Mutating an antibody against KhpA

An arginine on a loop of KhpA, an RNA-binding protein from Bacillota, sits among a cluster of side chains from the starting antibody Fv. The rest of the site spreads over nearby helices and strands.

Target sequence: MKDLLYHIVSNLVINTEAIEITEEEKDREITYFLKVANEDLGRVIGKRGRIANSIRTIARASKNESGKNIFVEIVD

Starting design: VH: QVQLVQSGAEVKKPGASVKVSCKASGYISRFSMINWVRQAPGQGLEWMGEIFRYNGKTYYDEKFQGRVTMTRDTSISTAYMELSRLRSDDTAVYYCARHAATTSKGFDYWGQGTTVTVSS VL: DIQMTQSPSFLSASVGDRVTITCRASQSIYGELAWYQQKPEKAPKRLIYKGYTLDSGVPSRFSGSGSGTEFTLTISSLQPEDFATYYCQQVNNSPFTFGQGTKLEIK

Backbone model:
């Protein structure tokens, strides 16, 4: 999962070295936290949040094996 | 604590326009969407559209396309909804609500509502 | 657009009863569903997000379940303050559509 999110985000941002991806696992869910450089936040979120929503959709589509709900949050 | 405070009740005639304001007191993320939702008397909630605080980009429900304009002034933390060419079936309570694009958890803050009455 | 269908539209119940309200999406919204409570002449208040996560300060008698297209709100033991109208909402994609509402009344 983190590798997938990294590949997506690295194609969206200018500063790839500032990308940080952490996770929090709970009983029924896993939340991934995406941190990017401040100047790249708008690129990751996109027009009316459309890019962030696409990232969430891709992440959820890949979770079939885990059985847990996948959430993605952008660190502001 | 965040509050969304809306402008006061309005009475309008058919064909007029109304502009409702929504001011955030306290901090909300620059990546917040301000959504507008209306509720006619005895009816359910109807989503009208959204404005992204970060860049002012809007998206309107087809039903309101051509009659609604949503704007914001980030310097005073205020969003606006203007509905033109009013008719009697536009009589409703109009709410603003916040949705954070960063977390996508629904509408966590709501304004108190603005009653708009359209009567001949 | 994602259509939300809520049932029942009206529910009559007594204090202490267990009630269940259902919400169906016209396509998968995964877990991107919120539940709201609205009392007369008040703005809606978020109760639940992500389908099952209680908002801060919401009593534990409220619970949510479901994923994909089918979701439920359950109140395990009704209290007098729970008589209100309840709405589901998908927050997967704009337009962020609501169910038509469920009015919960005292029997």
């Amino acid at each position: 999962m983190k590798d997938l999110l990294y590949h997506i985000v690295s194609n969206l941002v200018i500063n790839t070295e500032a990308i940080e991806i952490t996770e929090e696992e709970k009983d029924r869910e896993i939340t991934y936290f995406l941190k990017v450089a401040n100047e790249d936040l708008g690129r990751v979120i996109g027009k009316r949040g459309r890019i962030a929503n696409s990232i969430r959709t891709i992440a959820r589509a890949s979770k079939n094996e885990s059985g847990k709900n996948i959430f993605v949050e952008i660190v502001d | 604590q965040v509050q969304l405070v809306q402008s006061g009740a309005e009475v309008k005639k058919p064909g007029a326009s109304v502009k409702v304001s929504c001011k955030a007191s306290g901090y909300i993320s620059r990546f917040s969407m301000i959504n507008w939702v209306r509720q006619a008397p005895g009816q359910g909630l109807e989503w009208m559209g959204e404005i992204f605080r970060y860049n002012g980009k809007t998206y309107y429900d087809e039903k309101f396309q051509g009659r609604v304009t949503m704007t914001r002034d980030t310097s005073i933390s205020t969003a606006y909804m203007e509905l033109s060419r009013l008719r009697s079936d536009d009589t409703a309570v109009y709410y603003c609500a916040r949705h954070a694009a960063t977390t996508s958890k629904g509408f966590d803050y709501w304004g108190q509502g603005t009653t708009v009455t359209v009567s001949s | 657009d994602i259509q939300m269908t809520q049932s029942p539209s009206f529910l009559s119940a007594s204090v202490g009863d267990r009630v269940t309200i259902t919400c169906r999406a016209s396509q998968s919204i995964y877990g991107e569903l919120a539940w709201y409570q609205q009392k007369p002449e008040k703005a809606p208040k978020r109760l639940i997000y992500k389908g099952y996560t209680l908002d801060s300060g919401v009593p534990s008698r409220f619970s949510g379940s479901g994923s994909g297209t089918e979701f439920t709100l359950t109140i395990s033991s009704l209290q007098p303050e729970d008589f209100a109208t309840y709405y589901c909402q998908q927050v997967n994609n704009s337009p962020f559509t609501f169910g038509q509402g469920t009015k919960l009344e005292i029997k």

Every structure and binding outcome here is computed, and none comes from measurement. Antibody residues are marked HC (heavy chain) or LC (light chain) and numbered sequentially along each chain; unmarked residues are the target's. Each mutant is made from, and compared with, the incumbent, the best design so far.

Is the HC M33V mutant a stronger binder?

Result: No, it is predicted to bind about as well, so the starting design stays. In CDR-H1, methionine rests against R48, which the shorter valine no longer reaches. The salt bridges from HC E50 to R48 and HC R30 to D76 also go, perhaps offset by new contacts elsewhere, including G42 and G49.

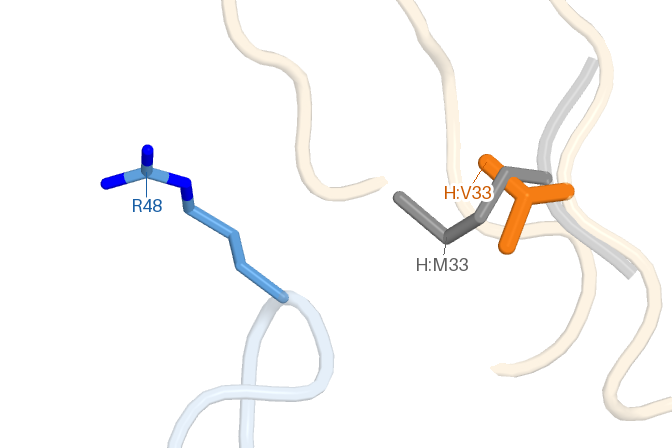
HC M33V beside target R48, with the old side chain gray, the new one orange and the target blue. Here and below, any dashes link polar atoms that lie close in one sampled model; some don't hold up in repeat predictions, and the text doesn't count them.

If we introduce HC F31Y and HC K105Y, should we expect improvement?

Result: Yes, improvement is expected, and this mutant becomes the incumbent. In CDR-H3, HC Y105 trades lysine's salt bridge with E73 for a hydrogen bond and lies against F71 and E73. In CDR-H1, HC Y31 keeps L41 and I45 but loses D76. Tyrosine plausibly suits a strand that is both aromatic and acidic, though neither mutation can be credited alone.

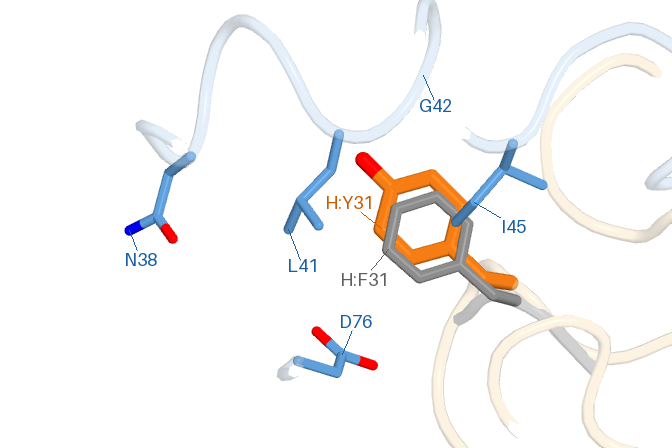
HC F31Y with target L41, I45 and D76.

Does binding get worse or better with LC N93V?

Result: Worse, by prediction, so asparagine stays. Valine cannot make this CDR-L3 side chain's hydrogen bond to N53. CDR-H3 also loses hydrogen bonds to R56 and contact with F71, which may add to the cost.

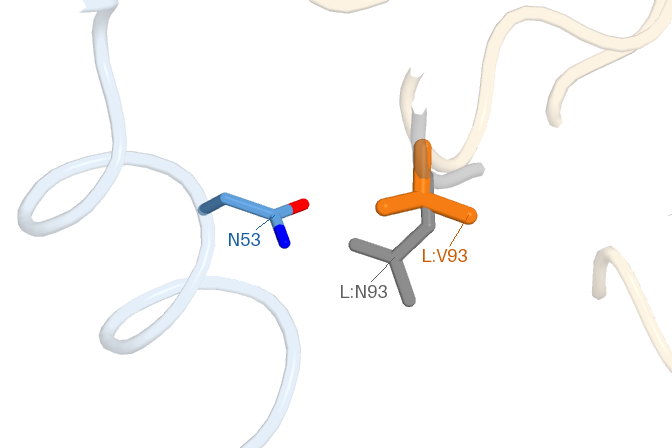
LC N93V beside target N53.

Is the mutant with HC F52L and HC T102V a stronger binder?

Result: No, it is predicted to be far weaker and is dropped. In the incumbent, HC F52 of CDR-H2 lies against I45 and R48, while HC T102 of CDR-H3 bonds through its backbone to R56 and I74. The mutant cannot be placed reliably on the target, so its contacts are unknown.

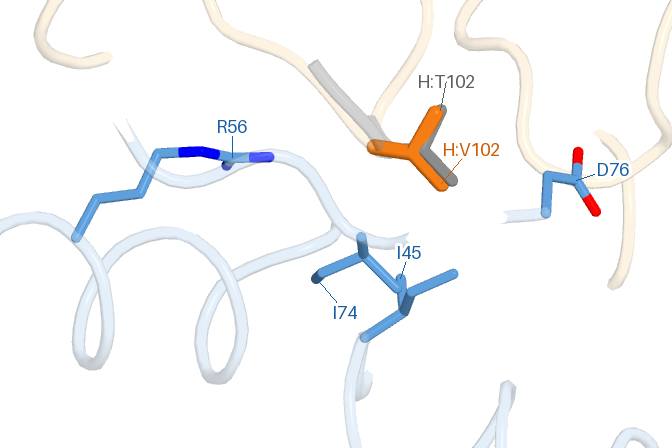
HC T102V among target I45, R56, I74 and D76.

If we introduce HC T102V alone, should we expect improvement?

Result: No, expect a decline; threonine stays. The similarly shaped valine keeps both backbone bonds and adds contact with D76, but HC S104 loses its hydrogen bond to R56. These small shifts do not clearly explain the decline. It is milder than the double mutant's, suggesting that HC F52L does harm there too.

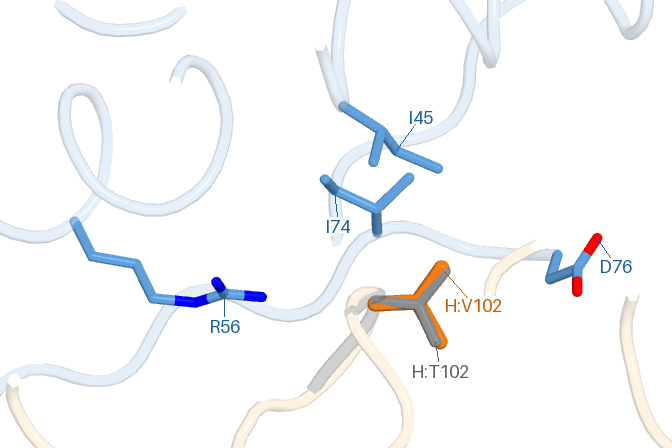
HC T102V with target I45, R56, I74 and D76.

Is binding worse or better with LC S94I?

Result: Most likely worse, the prediction says, so serine is retained. This CDR-L3 serine only grazes R48, and isoleucine finds no lasting contact. The salt bridge from HC E50 to R48 disappears, perhaps because the added bulk disturbs the arginine's surroundings.

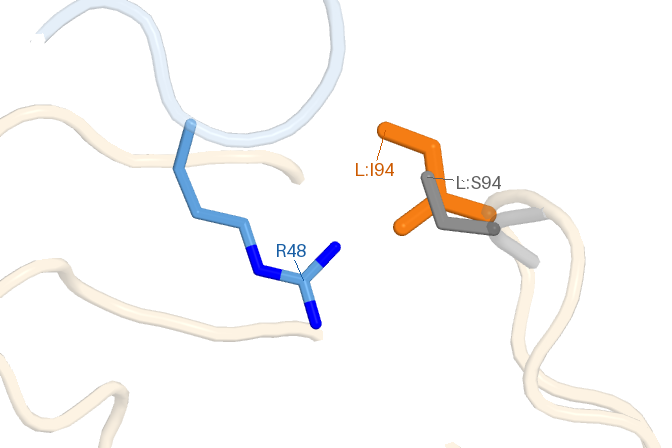
LC S94I near target R48.

Does HC A101E make a stronger binder?

Result: No, it is modelled as weaker and is set aside. Glutamate keeps this CDR-H3 position's backbone bond to R56 and reaches G49, but HC Y54 loses G42 and HC S104 loses its bond to R56. A larger, charged side chain that finds no salt bridge may fit poorly here.

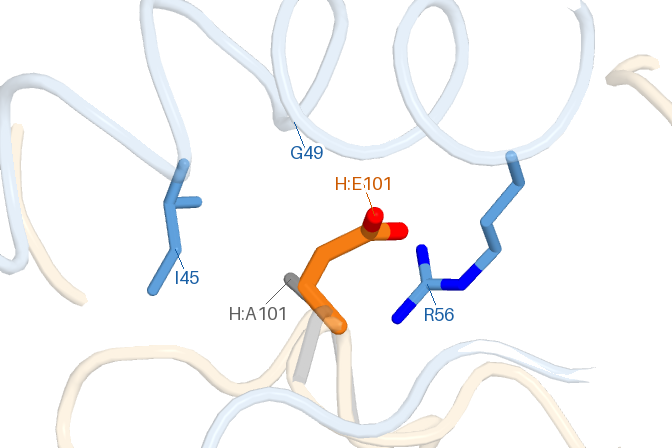
HC A101E with target I45, G49 and R56.

Should we expect HC E50T to improve the binder?

Result: No, expect a large decline; the incumbent stands. This CDR-H2 glutamate forms a salt bridge with R48, which short, neutral threonine cannot do. That is a plausible cause, but the mutant yields no dependable model of the complex.

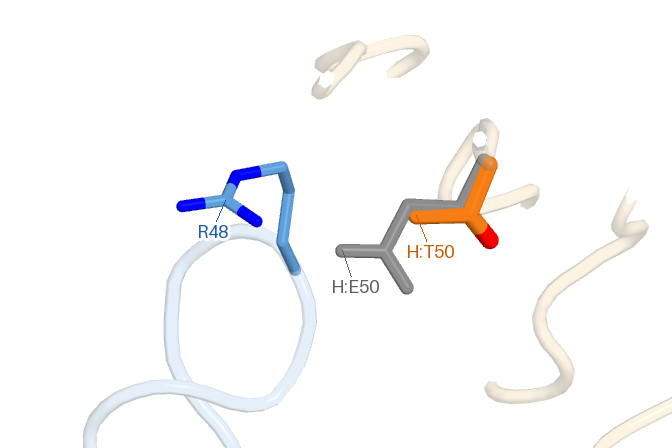
HC E50T, laid onto the earlier design's pose, beside target R48.

Does binding get worse or better with HC N55D?

Result: Better, by prediction, and the mutation joins the incumbent. Asparagine in CDR-H2 merely brushes K47, whereas aspartate hydrogen-bonds to the backbone of R48. A short, negatively charged acceptor probably suits this basic loop.

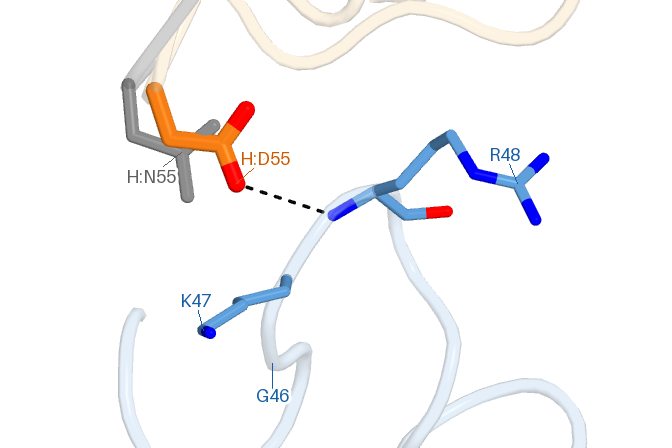
HC N55D with target G46, K47 and R48.

With HC D55 in place, is the HC E50T mutant a stronger binder?

Result: No, it is again predicted to be far weaker and is discarded. Threonine makes no stable contact in place of the salt bridge, and HC M33 also loses R48. The new aspartate apparently cannot stand in for the glutamate.

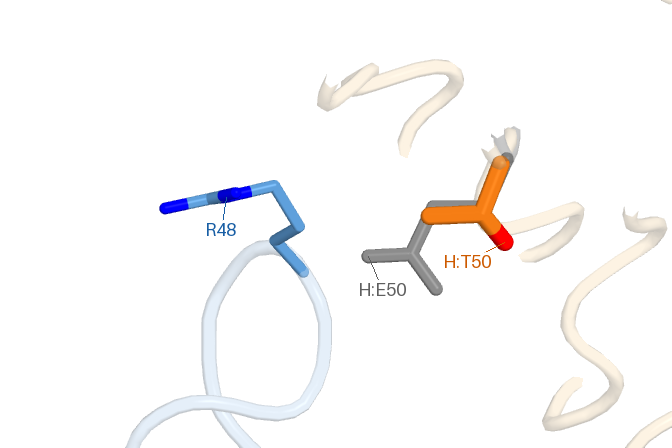
HC E50T beside target R48.

If we introduce HC M33F, should we expect improvement?

Result: Yes, improvement is expected, and the mutation is carried forward. Like methionine, phenylalanine lies against R48, and its ring may be a better match for arginine's flat, charged end. HC Y31 also gains G42, and HC S104 bonds to R56.

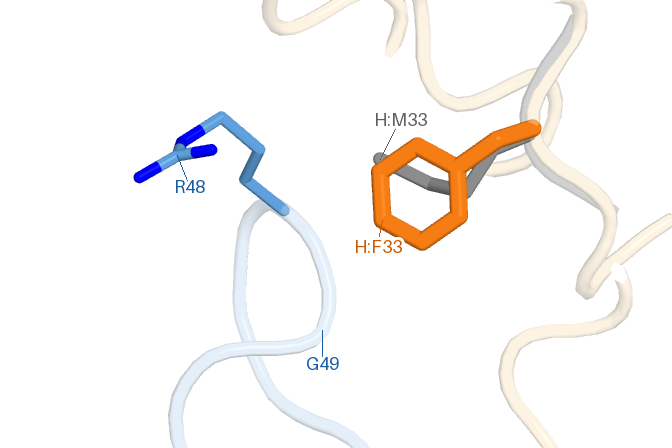
HC M33F with target R48 and G49.

Is binding worse or better with LC Y30S and LC G31S together?

Result: Far worse, as computed, so neither is kept. In CDR-L1, LC S30 scarcely reaches R60, where tyrosine provides a broad surface. LC S31 gains a hydrogen bond to N69 and contact with F71. The missing ring may outweigh those gains, though replacing a flexible glycine could also cost something.

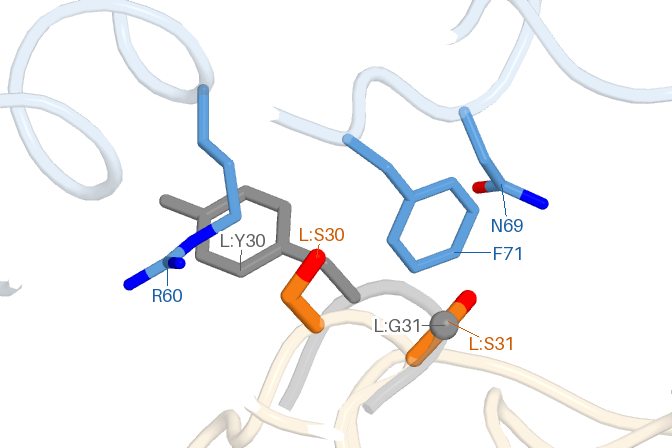
LC Y30S and LC G31S with target R60, N69 and F71.

Is the LC Y30F mutant a stronger binder?

Result: No, its predicted binding is about the same, and tyrosine stays. Phenylalanine still rests against R60, suggesting that the ring supplies this contact and the hydroxyl adds little.

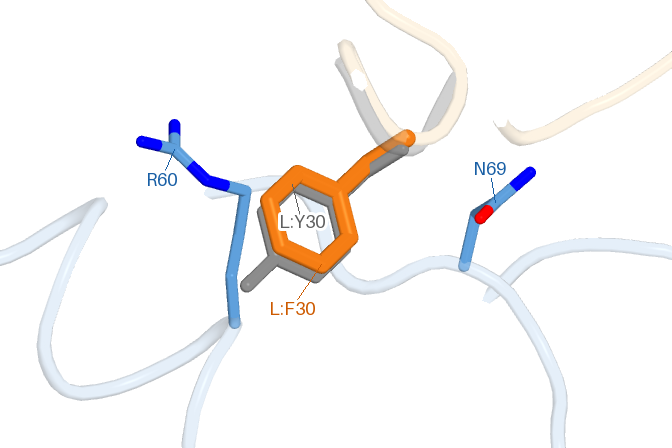
LC Y30F with target R60 and N69.

Should we expect HC S104Q to improve the binder?

Result: No, expect no meaningful change; serine remains. In CDR-H3, glutamine leans on R56 instead of hydrogen-bonding to it, apparently an even exchange.

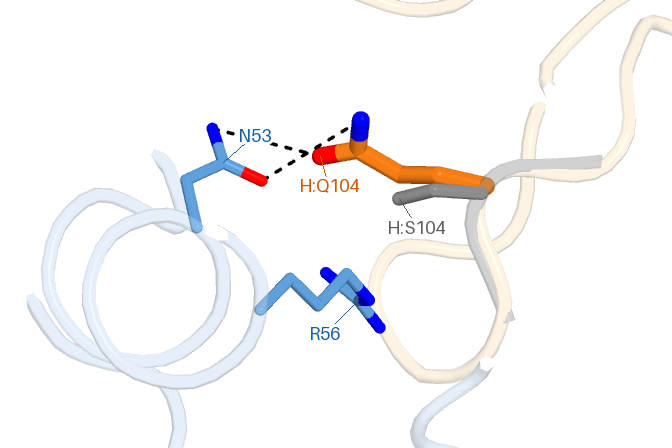
HC S104Q with target N53 and R56.

Does binding get worse or better with HC F33W and LC E32L?

Result: Worse, by prediction, so the incumbent holds. Tryptophan keeps R48 and adds G49, but HC E50 loses its salt bridge to R48. Leucine in CDR-L1 touches R60 and F71 but gives up glutamate's salt bridge to R60. Either lost charge pair could matter, and the two mutations' effects cannot be separated.

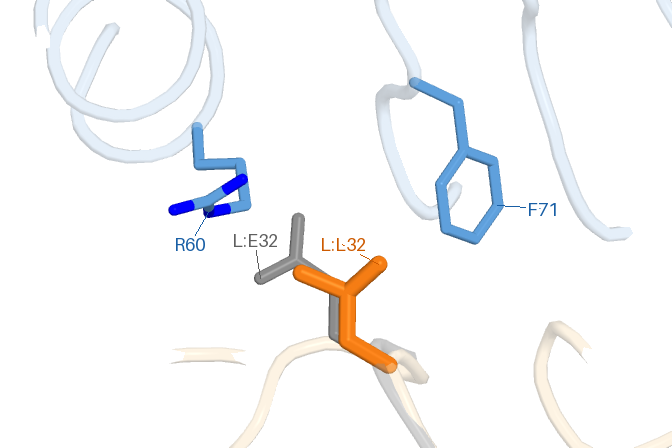
LC E32L with target R60 and F71.

Do HC K57D and LC N92V together make a stronger binder?

Result: No, the mutant is modelled as binding about as well and is not adopted. Aspartate in CDR-H2 keeps lysine's contact with R48 and adds K47, without forming a salt bridge. In CDR-L3, valine only skims the target, as asparagine does. Simply adding negative charge near the basic loop seems insufficient.

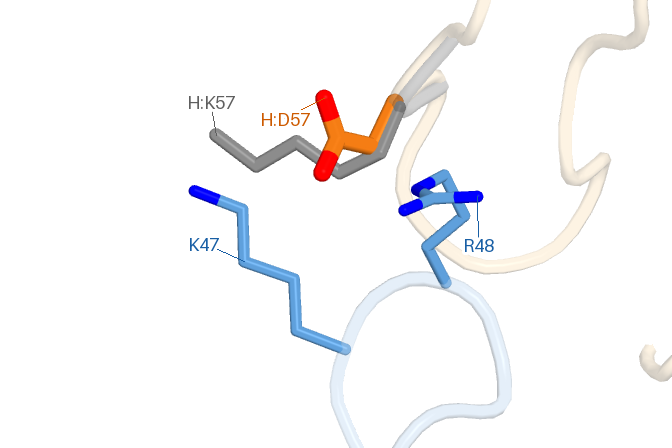
HC K57D with target K47 and R48.

If we introduce HC D55Q, should we expect improvement?

Result: No, expect a steep decline; aspartate stays. Glutamine loses the hydrogen bond to the R48 backbone and only grazes K47 and R48. Since asparagine also trails aspartate, the position probably favors negative charge on a short side chain.

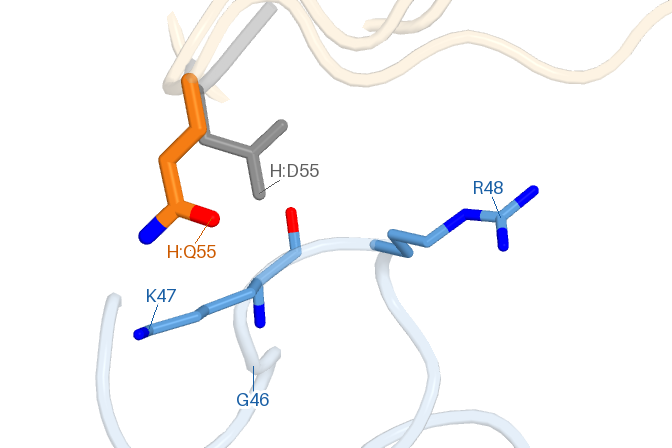
HC D55Q with target G46, K47 and R48.

Is binding worse or better with HC S104N?

Result: Most likely neither, as modelled, so serine is kept. Like glutamine, asparagine swaps the hydrogen bond to R56 for simple contact, again suggesting that this bond is dispensable.

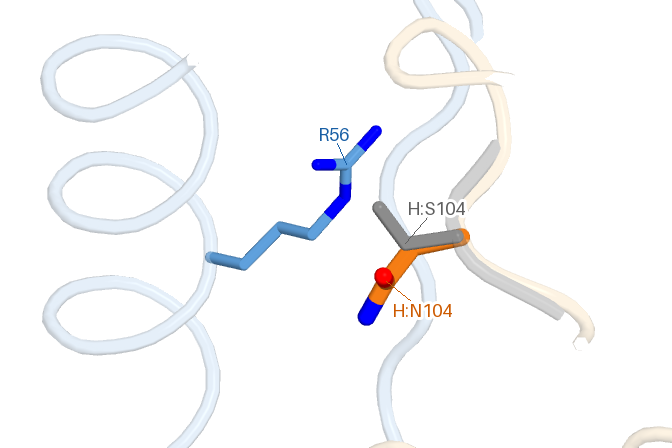
HC S104N beside target R56.

The best design carries HC F31Y, HC M33F, HC N55D and HC K105Y, and is predicted to bind far better than the start.

Final design: VH: QVQLVQSGAEVKKPGASVKVSCKASGYISRYSFINWVRQAPGQGLEWMGEIFRYDGKTYYDEKFQGRVTMTRDTSISTAYMELSRLRSDDTAVYYCARHAATTSYGFDYWGQGTTVTVSS VL: DIQMTQSPSFLSASVGDRVTITCRASQSIYGELAWYQQKPEKAPKRLIYKGYTLDSGVPSRFSGSGSGTEFTLTISSLQPEDFATYYCQQVNNSPFTFGQGTKLEIK

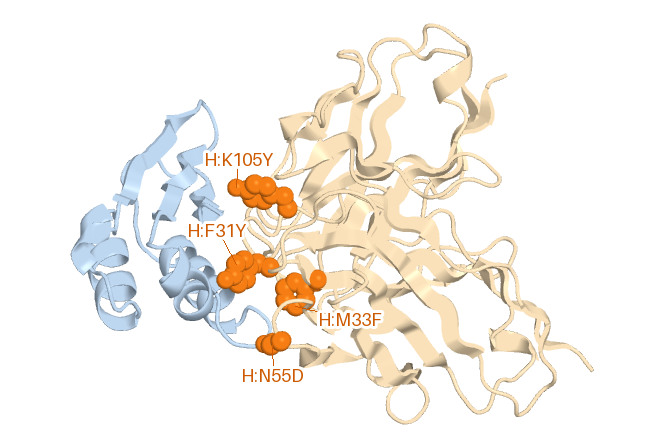
The final complex, with the target pale blue, the binder pale orange and side chains that differ from the start as orange spheres.

The predictions favor a binder that surrounds R48 with well-placed acids and rings: glutamate at HC 50 for the salt bridge, aspartate at HC 55 for the backbone, and phenylalanine at HC 33 and probably HC 52. R60 appears to want a similar pairing, a ring at LC 30 and glutamate at LC 32, although the evidence against removing them comes from double mutants.

Along the strands, the favored design has HC T102 pairing backbones with I74 and HC Y105 covering F71 and E73, while HC Y31 meets the hydrophobic helix residues L41 and I45. The benefit of those two tyrosines is predicted only as a pair. HC 104 accepts several neutral polar side chains.

The predictions argue against neutral replacements for the acids at HC 50 and HC 55, against glutamate in place of the small HC A101, and against branched hydrophobic side chains in place of the polar HC T102, LC N93 and LC S94.